Engineer: The target is a DUF302 domain-containing protein from Desulfuromonadaceae: MTQAEIYQATTNKTLIDYVAALDGAATRRGFTIHNRGNMAMAETYLAHNLPMPADFDLHMIQVCKPEKSSQSFQANIERAPLMPKFIMVFSKEGATRVRFLAYSKELISALVPGDAQFPESLVQTYAVIREMIDEAL

The starting minibinder is: MTLEEFLKELEEAKQQAQEIKKKAQTAPMAELKRKASNLEFDVARIQSRIKQGEDISPEEIASATAEFRRRRAELQKEYDILTQ

Computed backbone of the complex, before any changes:
């Protein structure tokens, strides 16, 4: 039984051009990149005196839809551990790779019990995120 | 400034930012690297909007050009200081 899946995609765009297109696709759907300016992990490690290889370019892209998330937290703050959404983008073997971890409706129900609306609401958000991932490719 | 001239300046800014980002490899250069990455991303966002067919007004072109020229100059100055 699969309780979580990693959505995978690939593009010939450079990583930065892909993330710029992703920002546009997210914005058109009312999403924002919450960690804009702090997406690049090589910069984070360098600030800690941990320089990474020259080809290390992992970006962690935290997307959120503020209107929906504000209402969701007001409905049930226990949703919080499942609310962060990160799209991982990195170069590998000459192409830009995209990874997005999503939980099944069944797992969401099990982790946040007694919340009849959250599992379907979160799965719908996952579908929108996959659409923006695909639009930006 | 024409759209063609603007697009050329955008690409030059992006290339300069990419060069500095690539060369920023020590802990004292971490903030420089972050600034270079932010300039690169901000330029790429405008390039993407234009590729998507958005109209960019002459006023927005002028504002973006001034902003990016300022950021390019500051980035280069900081790089030169840190690599002397």
């Amino acid at each position: 039984m699969t309780q979580a899946e990693i959505y995978q995609a690939t593009t010939n765009k450079t990583l930065i051009d892909y993330v710029a297109a992703l920002d546009g696709a997210a914005t058109r759907r009312g999403f924002t990149i919450h960690n804009r300016g702090n997406m690049a992990m090589a910069e984070t490690y360098l600030a800690h005196n941990l320089p990474m290889p020259a080809d290390f370019d992992l970006h962690m892209i935290q997307v959120c839809k503020p209107e929906k998330s504000s209402q969701s937290f007001q409905a049930n703050i226990e949703r919080a551990p499942l609310m962060p959404k990160f799209i991982m983008v990195f170069s590998k073997e000459g192409a830009t790779r995209v990874r997005f971890l999503a939980y099944s409706k069944e797992l969401i129900s099990a982790l946040v019990p007694g919340d009849a609306q959250f599992p379907e609401s979160l799965v719908q958000t996952y579908a929108v995120i996959r659409e923006m991932i695909d639009e930006a490719l | 400034m024409t759209l063609e001239e603007f697009l050329k300046e955008l690409e030059e800014a992006k290339q300069q930012a990419q060069e500095i980002k690539k060369k920023a490899q020590t802990a004292p250069m971490a903030e420089l690297k972050r600034k270079a990455s932010n300039l690169e991303f901000d330029v790429a966002r405008i390039q993407s909007r234009i590729k998507q067919g958005e109209d960019i007004s002459p006023e927005e072109i002028a504002s973006a050009t001034a902003e990016f020229r300022r950021r390019r100059a500051e980035l280069q100055k900081e790089y030169d200081i840190l690599t002397q």

Analyst: None of these binders has been made or tested; all structures and binding effects are predictions.

Engineer: The K21L+R45K variant and our template, the starting binder, bind the target about equally. True or false?

Analyst: False; predicted binding is worse. In the template, binder Lys21 grazes target Ile16, while binder Arg45 rests on target Ala20 and forms a salt bridge with Asp23, near the target's like-charged Arg36. The variant has no reliable pose, and neither substitution can be blamed alone.

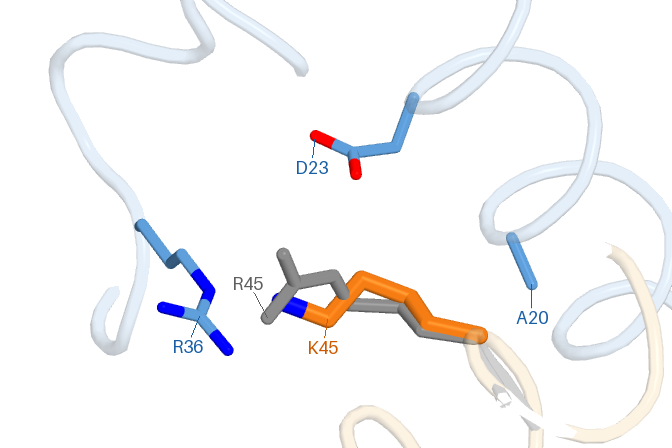
R45K beside target Ala20, Asp23 and Arg36, with the old side chain gray, the new one orange and target residues blue. Dashes in these pictures mark polar contacts in a single prediction; only those that persist from model to model count as bonds in the text.

Engineer: What is the verdict on A27P: tighter, looser or the same?

Analyst: Tighter, as modelled, so this becomes the template. In the binder's second helix, Ala27 touches target Asn49; proline keeps that contact and adds target Leu46. Its ring probably covers more nonpolar surface and may stiffen the start of the helix.

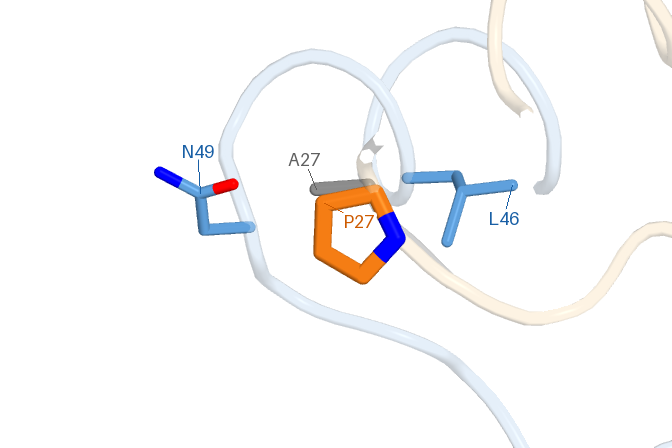
A27P with target Leu46 and Asn49.

Engineer: Suppose F41W were present. Would this be a poorer binder?

Analyst: Yes, a poorer one by prediction. Binder Phe41, midway along the second helix, lies against target Val19, Ala20, Asp23, Arg36 and Met39. Tryptophan loses Ala20 and keeps the rest, suggesting that its larger ring fits this patch less well.

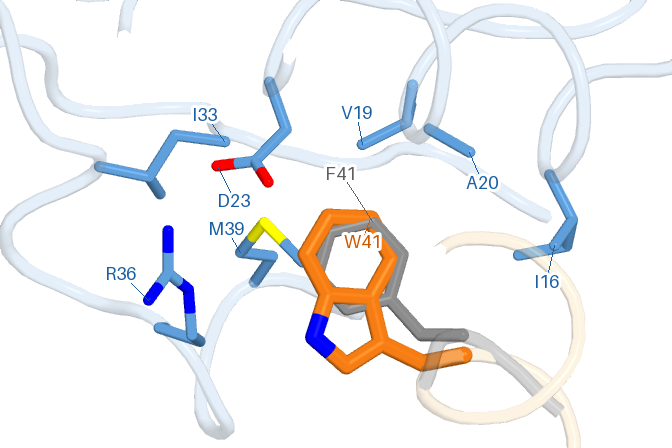
F41W among target Val19, Ala20, Asp23, Arg36 and Met39.

Engineer: Q25M+E40N binds about as well as the template. True or false?

Analyst: False; it is expected to bind worse. In the binder's loop, Gln25 skims target Leu46, Pro51 and Met52, whereas methionine settles on target Ala54. Binder Glu40 leans on target Ile16, which the shorter asparagine hardly reaches, although binder Phe41 picks it up. Either substitution could be responsible.

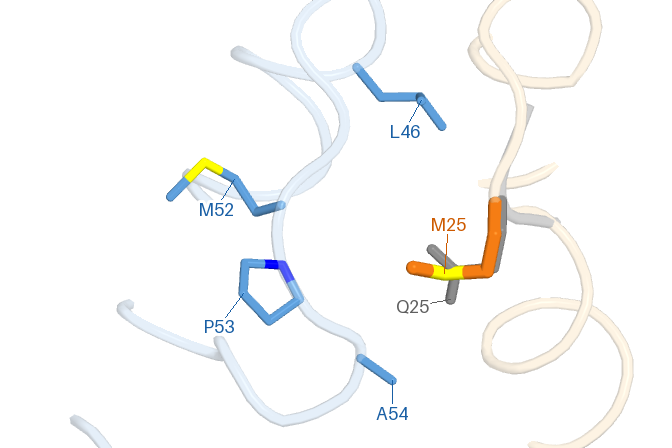
Q25M with target Leu46, Met52, Pro53 and Ala54.

Engineer: Does T26V make binding tighter, looser or the same?

Analyst: Far looser, in the prediction. Binder Thr26 is a loop residue that only brushes target Leu46, and the variant cannot be placed with confidence. So slight a contact doesn't explain the loss; perhaps the threonine hydroxyl helps shape the loop.

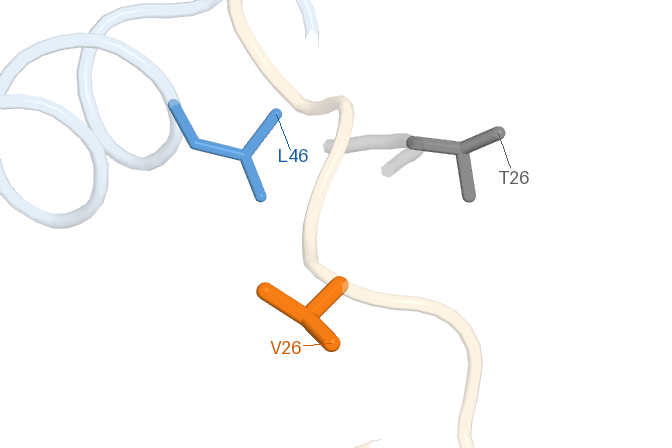
T26V laid onto the template's pose, near target Leu46.

Engineer: With Q25M+P27S, would the binder be poorer?

Analyst: Yes, much poorer as computed, with no dependable pose. The binder gives up Gln25's glancing contacts and the Pro27 ring that meets target Leu46 and Asn49. Losing proline plausibly hurts, given its earlier benefit, but Q25M may contribute too.

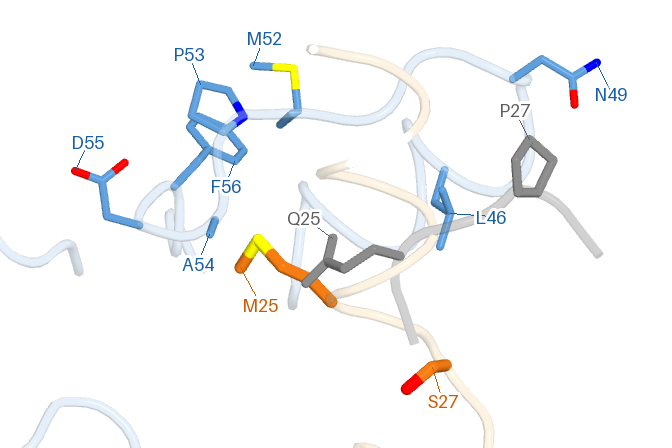
Q25M+P27S laid onto the template's pose, near target Leu46, Asn49, Met52 and Ala54.

Engineer: E40D+R45Y leaves binding about unchanged. True or false?

Analyst: False; modelled binding is far worse, and the pose is uncertain. Aspartate shortens the binder side chain that reaches target Ile16, while tyrosine puts a bulky ring where arginine meets target Ala20 and Asp23. Lost reach or crowding could each matter.

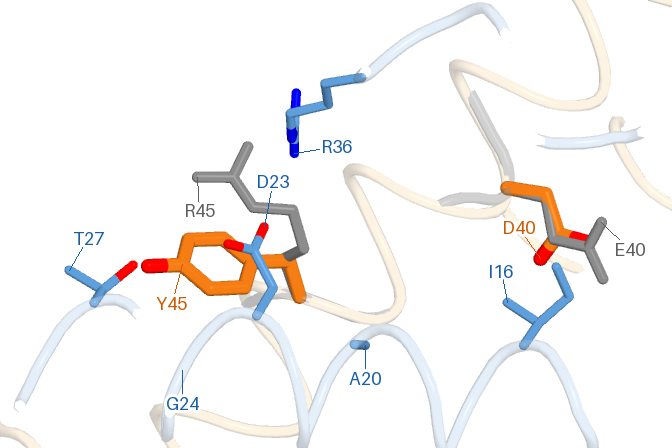
E40D+R45Y with target Ile16, Ala20, Asp23 and Arg36.

Engineer: Your verdict on R45V+D55E: tighter, looser or the same?

Analyst: Tighter by prediction, and both substitutions join the template. Binder Val45 still sits against target Ala20 and Asp23. Arginine's salt bridge goes, but so does its positive charge near target Arg36, which now pairs with binder Asp42. Relieved repulsion is a plausible reason. Binder loop position 55 has no lasting contact either way, though its effect isn't isolated.

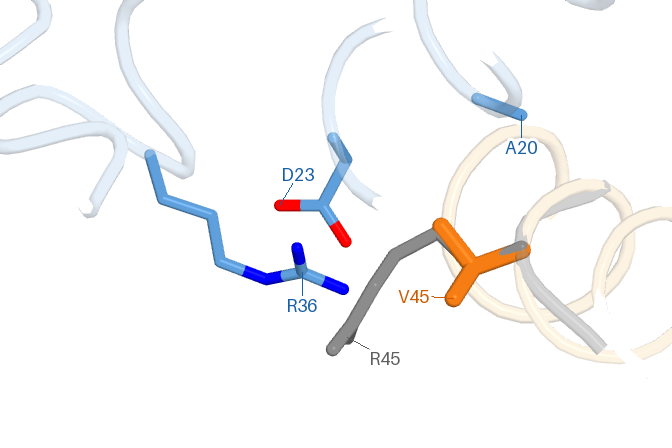
R45V with target Ala20, Asp23 and Arg36.

Engineer: Suppose R72E were added. Would binding suffer?

Analyst: No, it is predicted to be about as good as before, and the template stays. Position 72, in the binder's third helix, makes no steady target contact with either charge, which probably explains the tolerance.

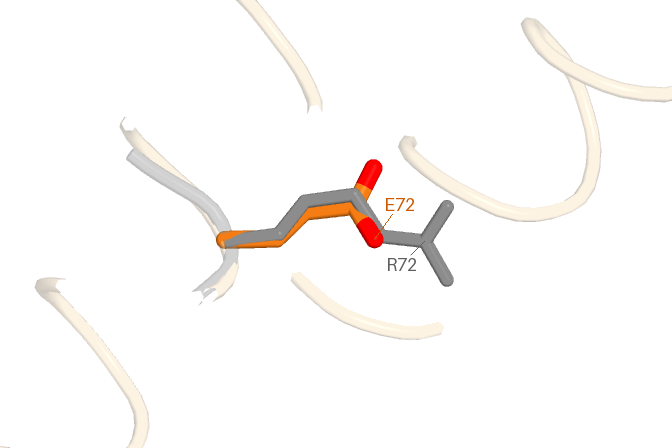
R72E, with no target residue close enough to draw.

Engineer: A30S+F41T and the template bind about equally. True or false?

Analyst: False; computed binding is far worse. Binder position 30 touches target Leu46 and Ala47 with either side chain. Binder Thr41, however, only grazes target Ile16, Val19 and Met39, where phenylalanine covers a broad patch. Binder Arg34 gains contact with target Glu43. The missing ring is the likelier cause, but A30S isn't cleared.

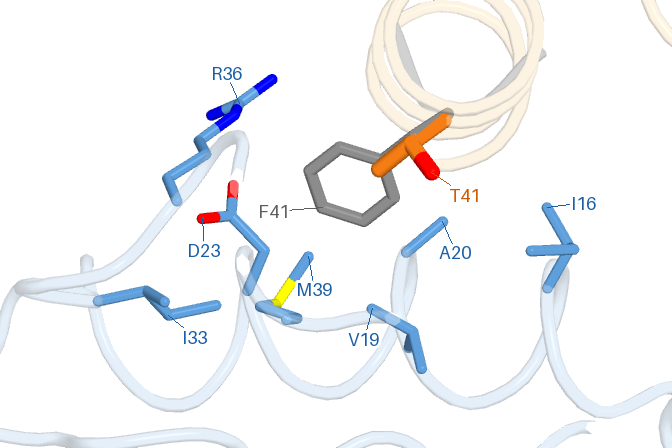
F41T among target Ile16, Val19, Ala20, Asp23, Arg36 and Met39.

Engineer: Is S37A+D42P tighter, looser or the same?

Analyst: Much looser, as predicted. Binder Ser37 loses its hydrogen bond to target Glu43, which alanine scarcely touches, and binder Asp42 loses its salt bridge to target Arg36. A proline in the middle of this helix may also distort it.

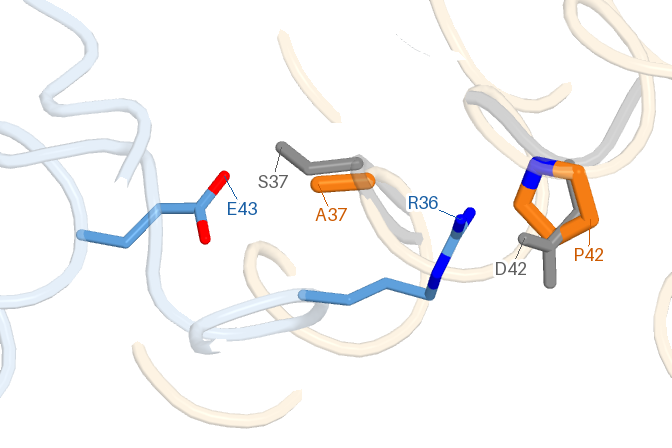
S37A+D42P with target Arg36 and Glu43.

Engineer: Would A44K make this a poorer binder?

Analyst: Yes, a far poorer one in the model. Ala44, on the binder's second helix, lightly touches target Ile16, Asp17 and Ala20; with lysine, no convincing pose emerges. There is probably room here for a methyl group but not for a long, charged chain.

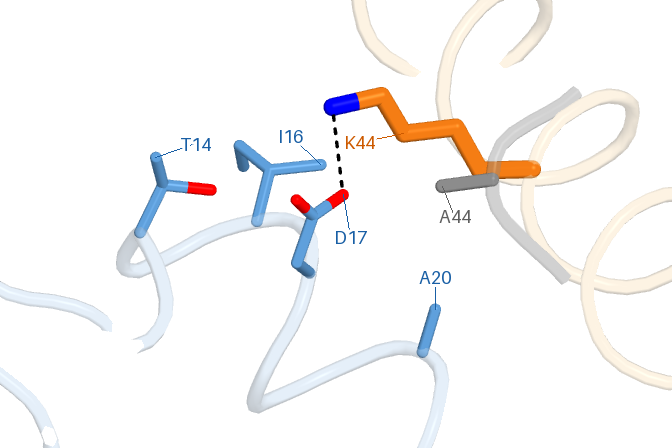
A44K with target Thr14, Ile16, Asp17 and Ala20.

Engineer: S37I+F41L binds about as well as the template. True or false?

Analyst: True, about equally by prediction, so the template stays. Binder Ile37 trades serine's hydrogen bond to target Glu43 for contact with target Ala40. Binder Leu41 keeps target Val19 and Ala20 and adds Ile16, but loses Asp23, Arg36 and Met39. Meanwhile binder Arg34 meets target Glu43, and binder Asn38 hydrogen-bonds to the backbone of target Gly37. Gains may offset losses.

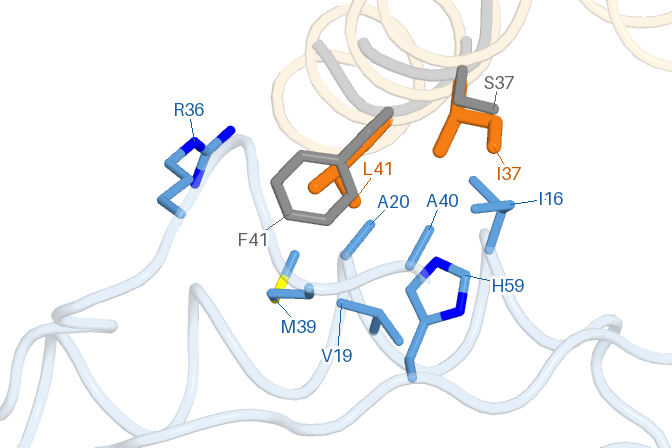
S37I+F41L with target Ile16, Val19, Ala20, Arg36, Met39 and Ala40.

Engineer: What about Q25K+S37N: tighter, looser or the same?

Analyst: Far tighter, as modelled, and this becomes the template. Binder Asn37 hydrogen-bonds to His59, on a target strand, in place of target Glu43. Binder Arg34 now lies against Glu43 and binder Asn38 bonds to target Gly37's backbone, while binder Ser48 leaves target Ala20. Binder Lys25 still skims target Leu46, but no longer Pro51. Since the Arg34 and Asn38 contacts also appear with S37I+F41L, the His59 bond is an attractive explanation, though Q25K may share the credit.

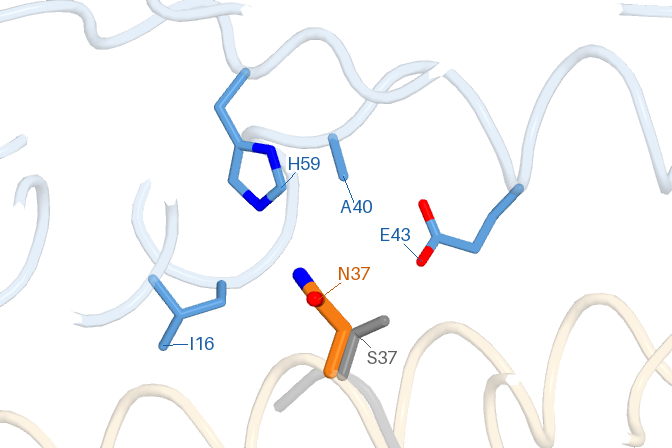
S37N with target Ile16, Ala40, Glu43 and His59.

Engineer: Suppose A24E were present. Would binding be poorer?

Analyst: Yes, it is expected to be far poorer, with no trustworthy pose. Binder Ala24 has only a faint contact with target Leu46, which doesn't explain the drop. Its loop may not accommodate a larger, charged residue there.

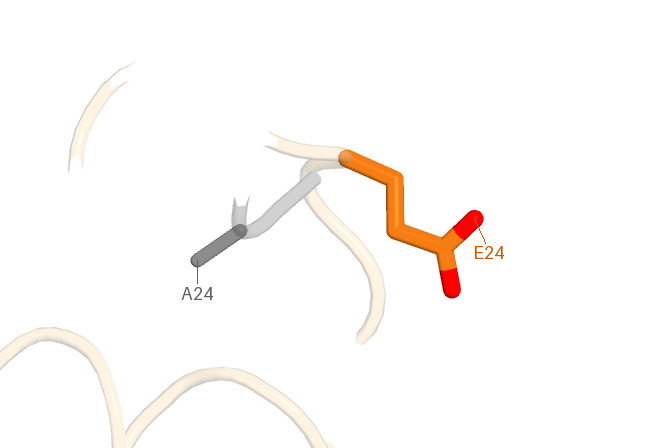
A24E laid onto the template's pose, with no target residue close enough to draw.

Engineer: K8A+N37Q and the template bind about equally. True or false?

Analyst: False; predicted binding is worse. Position 8, in the binder's first helix, has no steady contact before or after. Binder Gln37 keeps the bond to target His59, and binder Ser48 regains target Ala20, so the contacts leave the loss unexplained. Glutamine's extra length may be costly, or K8A may act indirectly.

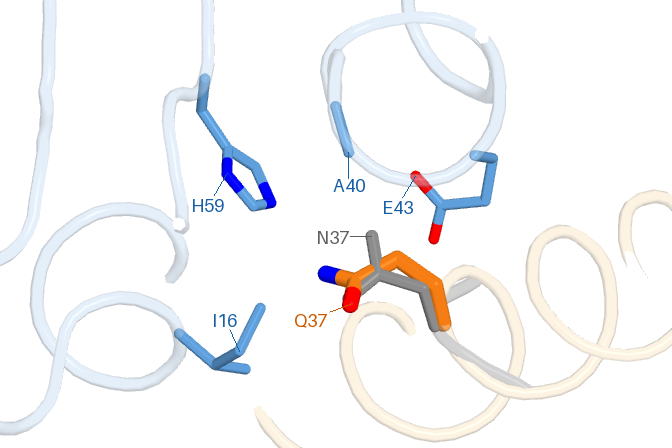
N37Q with target Ile16, Ala40, Glu43 and His59.

Engineer: Give a verdict on R34Y+E40R: tighter, looser or the same?

Analyst: Far looser, as computed. Binder Tyr34 stays against target Glu43 but exchanges arginine's bond to target Gly37's backbone for bonds to target Thr44's backbone and side chain. Binder Arg40 still rests on target Ile16, now joined by binder Phe41, and binder Ser48 regains target Ala20. Added contacts are no guarantee: the lost backbone bond or the charge reversal at position 40 may outweigh them.

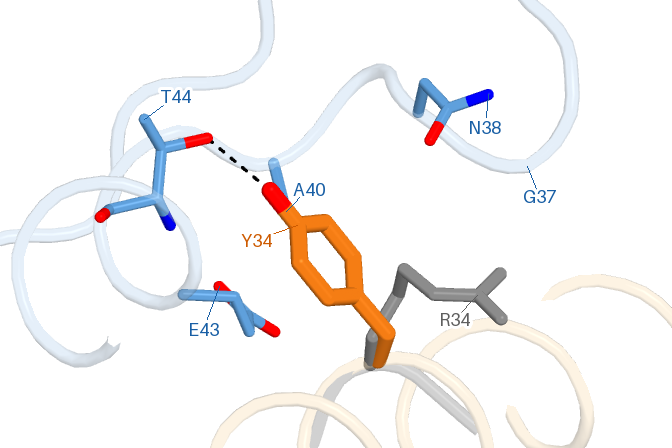
R34Y with target Gly37, Asn38, Ala40, Glu43 and Thr44.

Engineer: Which design is best overall?

Analyst: The one carrying Q25K+A27P+S37N+R45V+D55E. It is predicted to bind far better than the start, with a confidently modelled interface: MTLEEFLKELEEAKQQAQEIKKKAKTPPMAELKRKANNLEFDVAVIQSRIKQGEEISPEEIASATAEFRRRRAELQKEYDILTQ

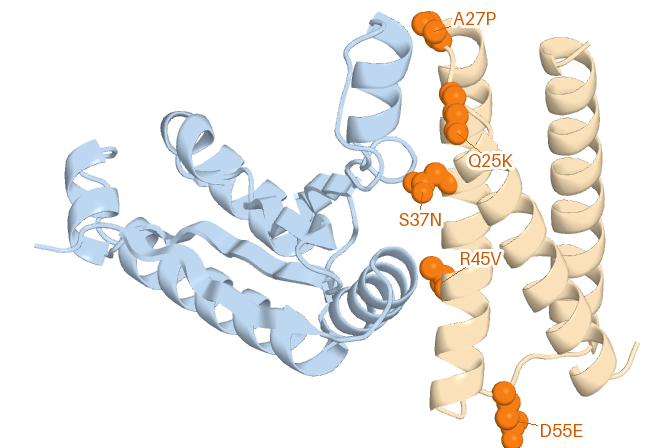
The final complex, with the target pale blue, the binder pale orange and side chains that differ from the start as orange spheres.

Engineer: What does this target want from a binder?

Analyst: The predictions favor an interface carried by the binder's second helix. At one end, Pro27 meets target Asn49 and Ala30 lies against target Leu46 and Ala47. The middle is polar: binder Asn37 bonds to target His59, while binder Arg34 and Asn38 hold the backbone of target Gly37. Further along, binder Glu40 reaches target Ile16, and position 41 needs a sizeable hydrophobic side chain over target Val19, Ala20 and Met39: phenylalanine, or leucine when paired with Ile37. A compact, neutral valine suits binder position 45, near target Arg36. From the first helix, binder Lys14 adds a salt bridge to target Asp17.

In the binder, the predictions argue against tryptophan at 41, lysine at 44, and glutamate at 24 or valine at 26 in the loop. Less certainly, because these come from paired substitutions, they disfavor replacing Glu40, shrinking position 41 to threonine, or putting proline in the middle of the binding helix.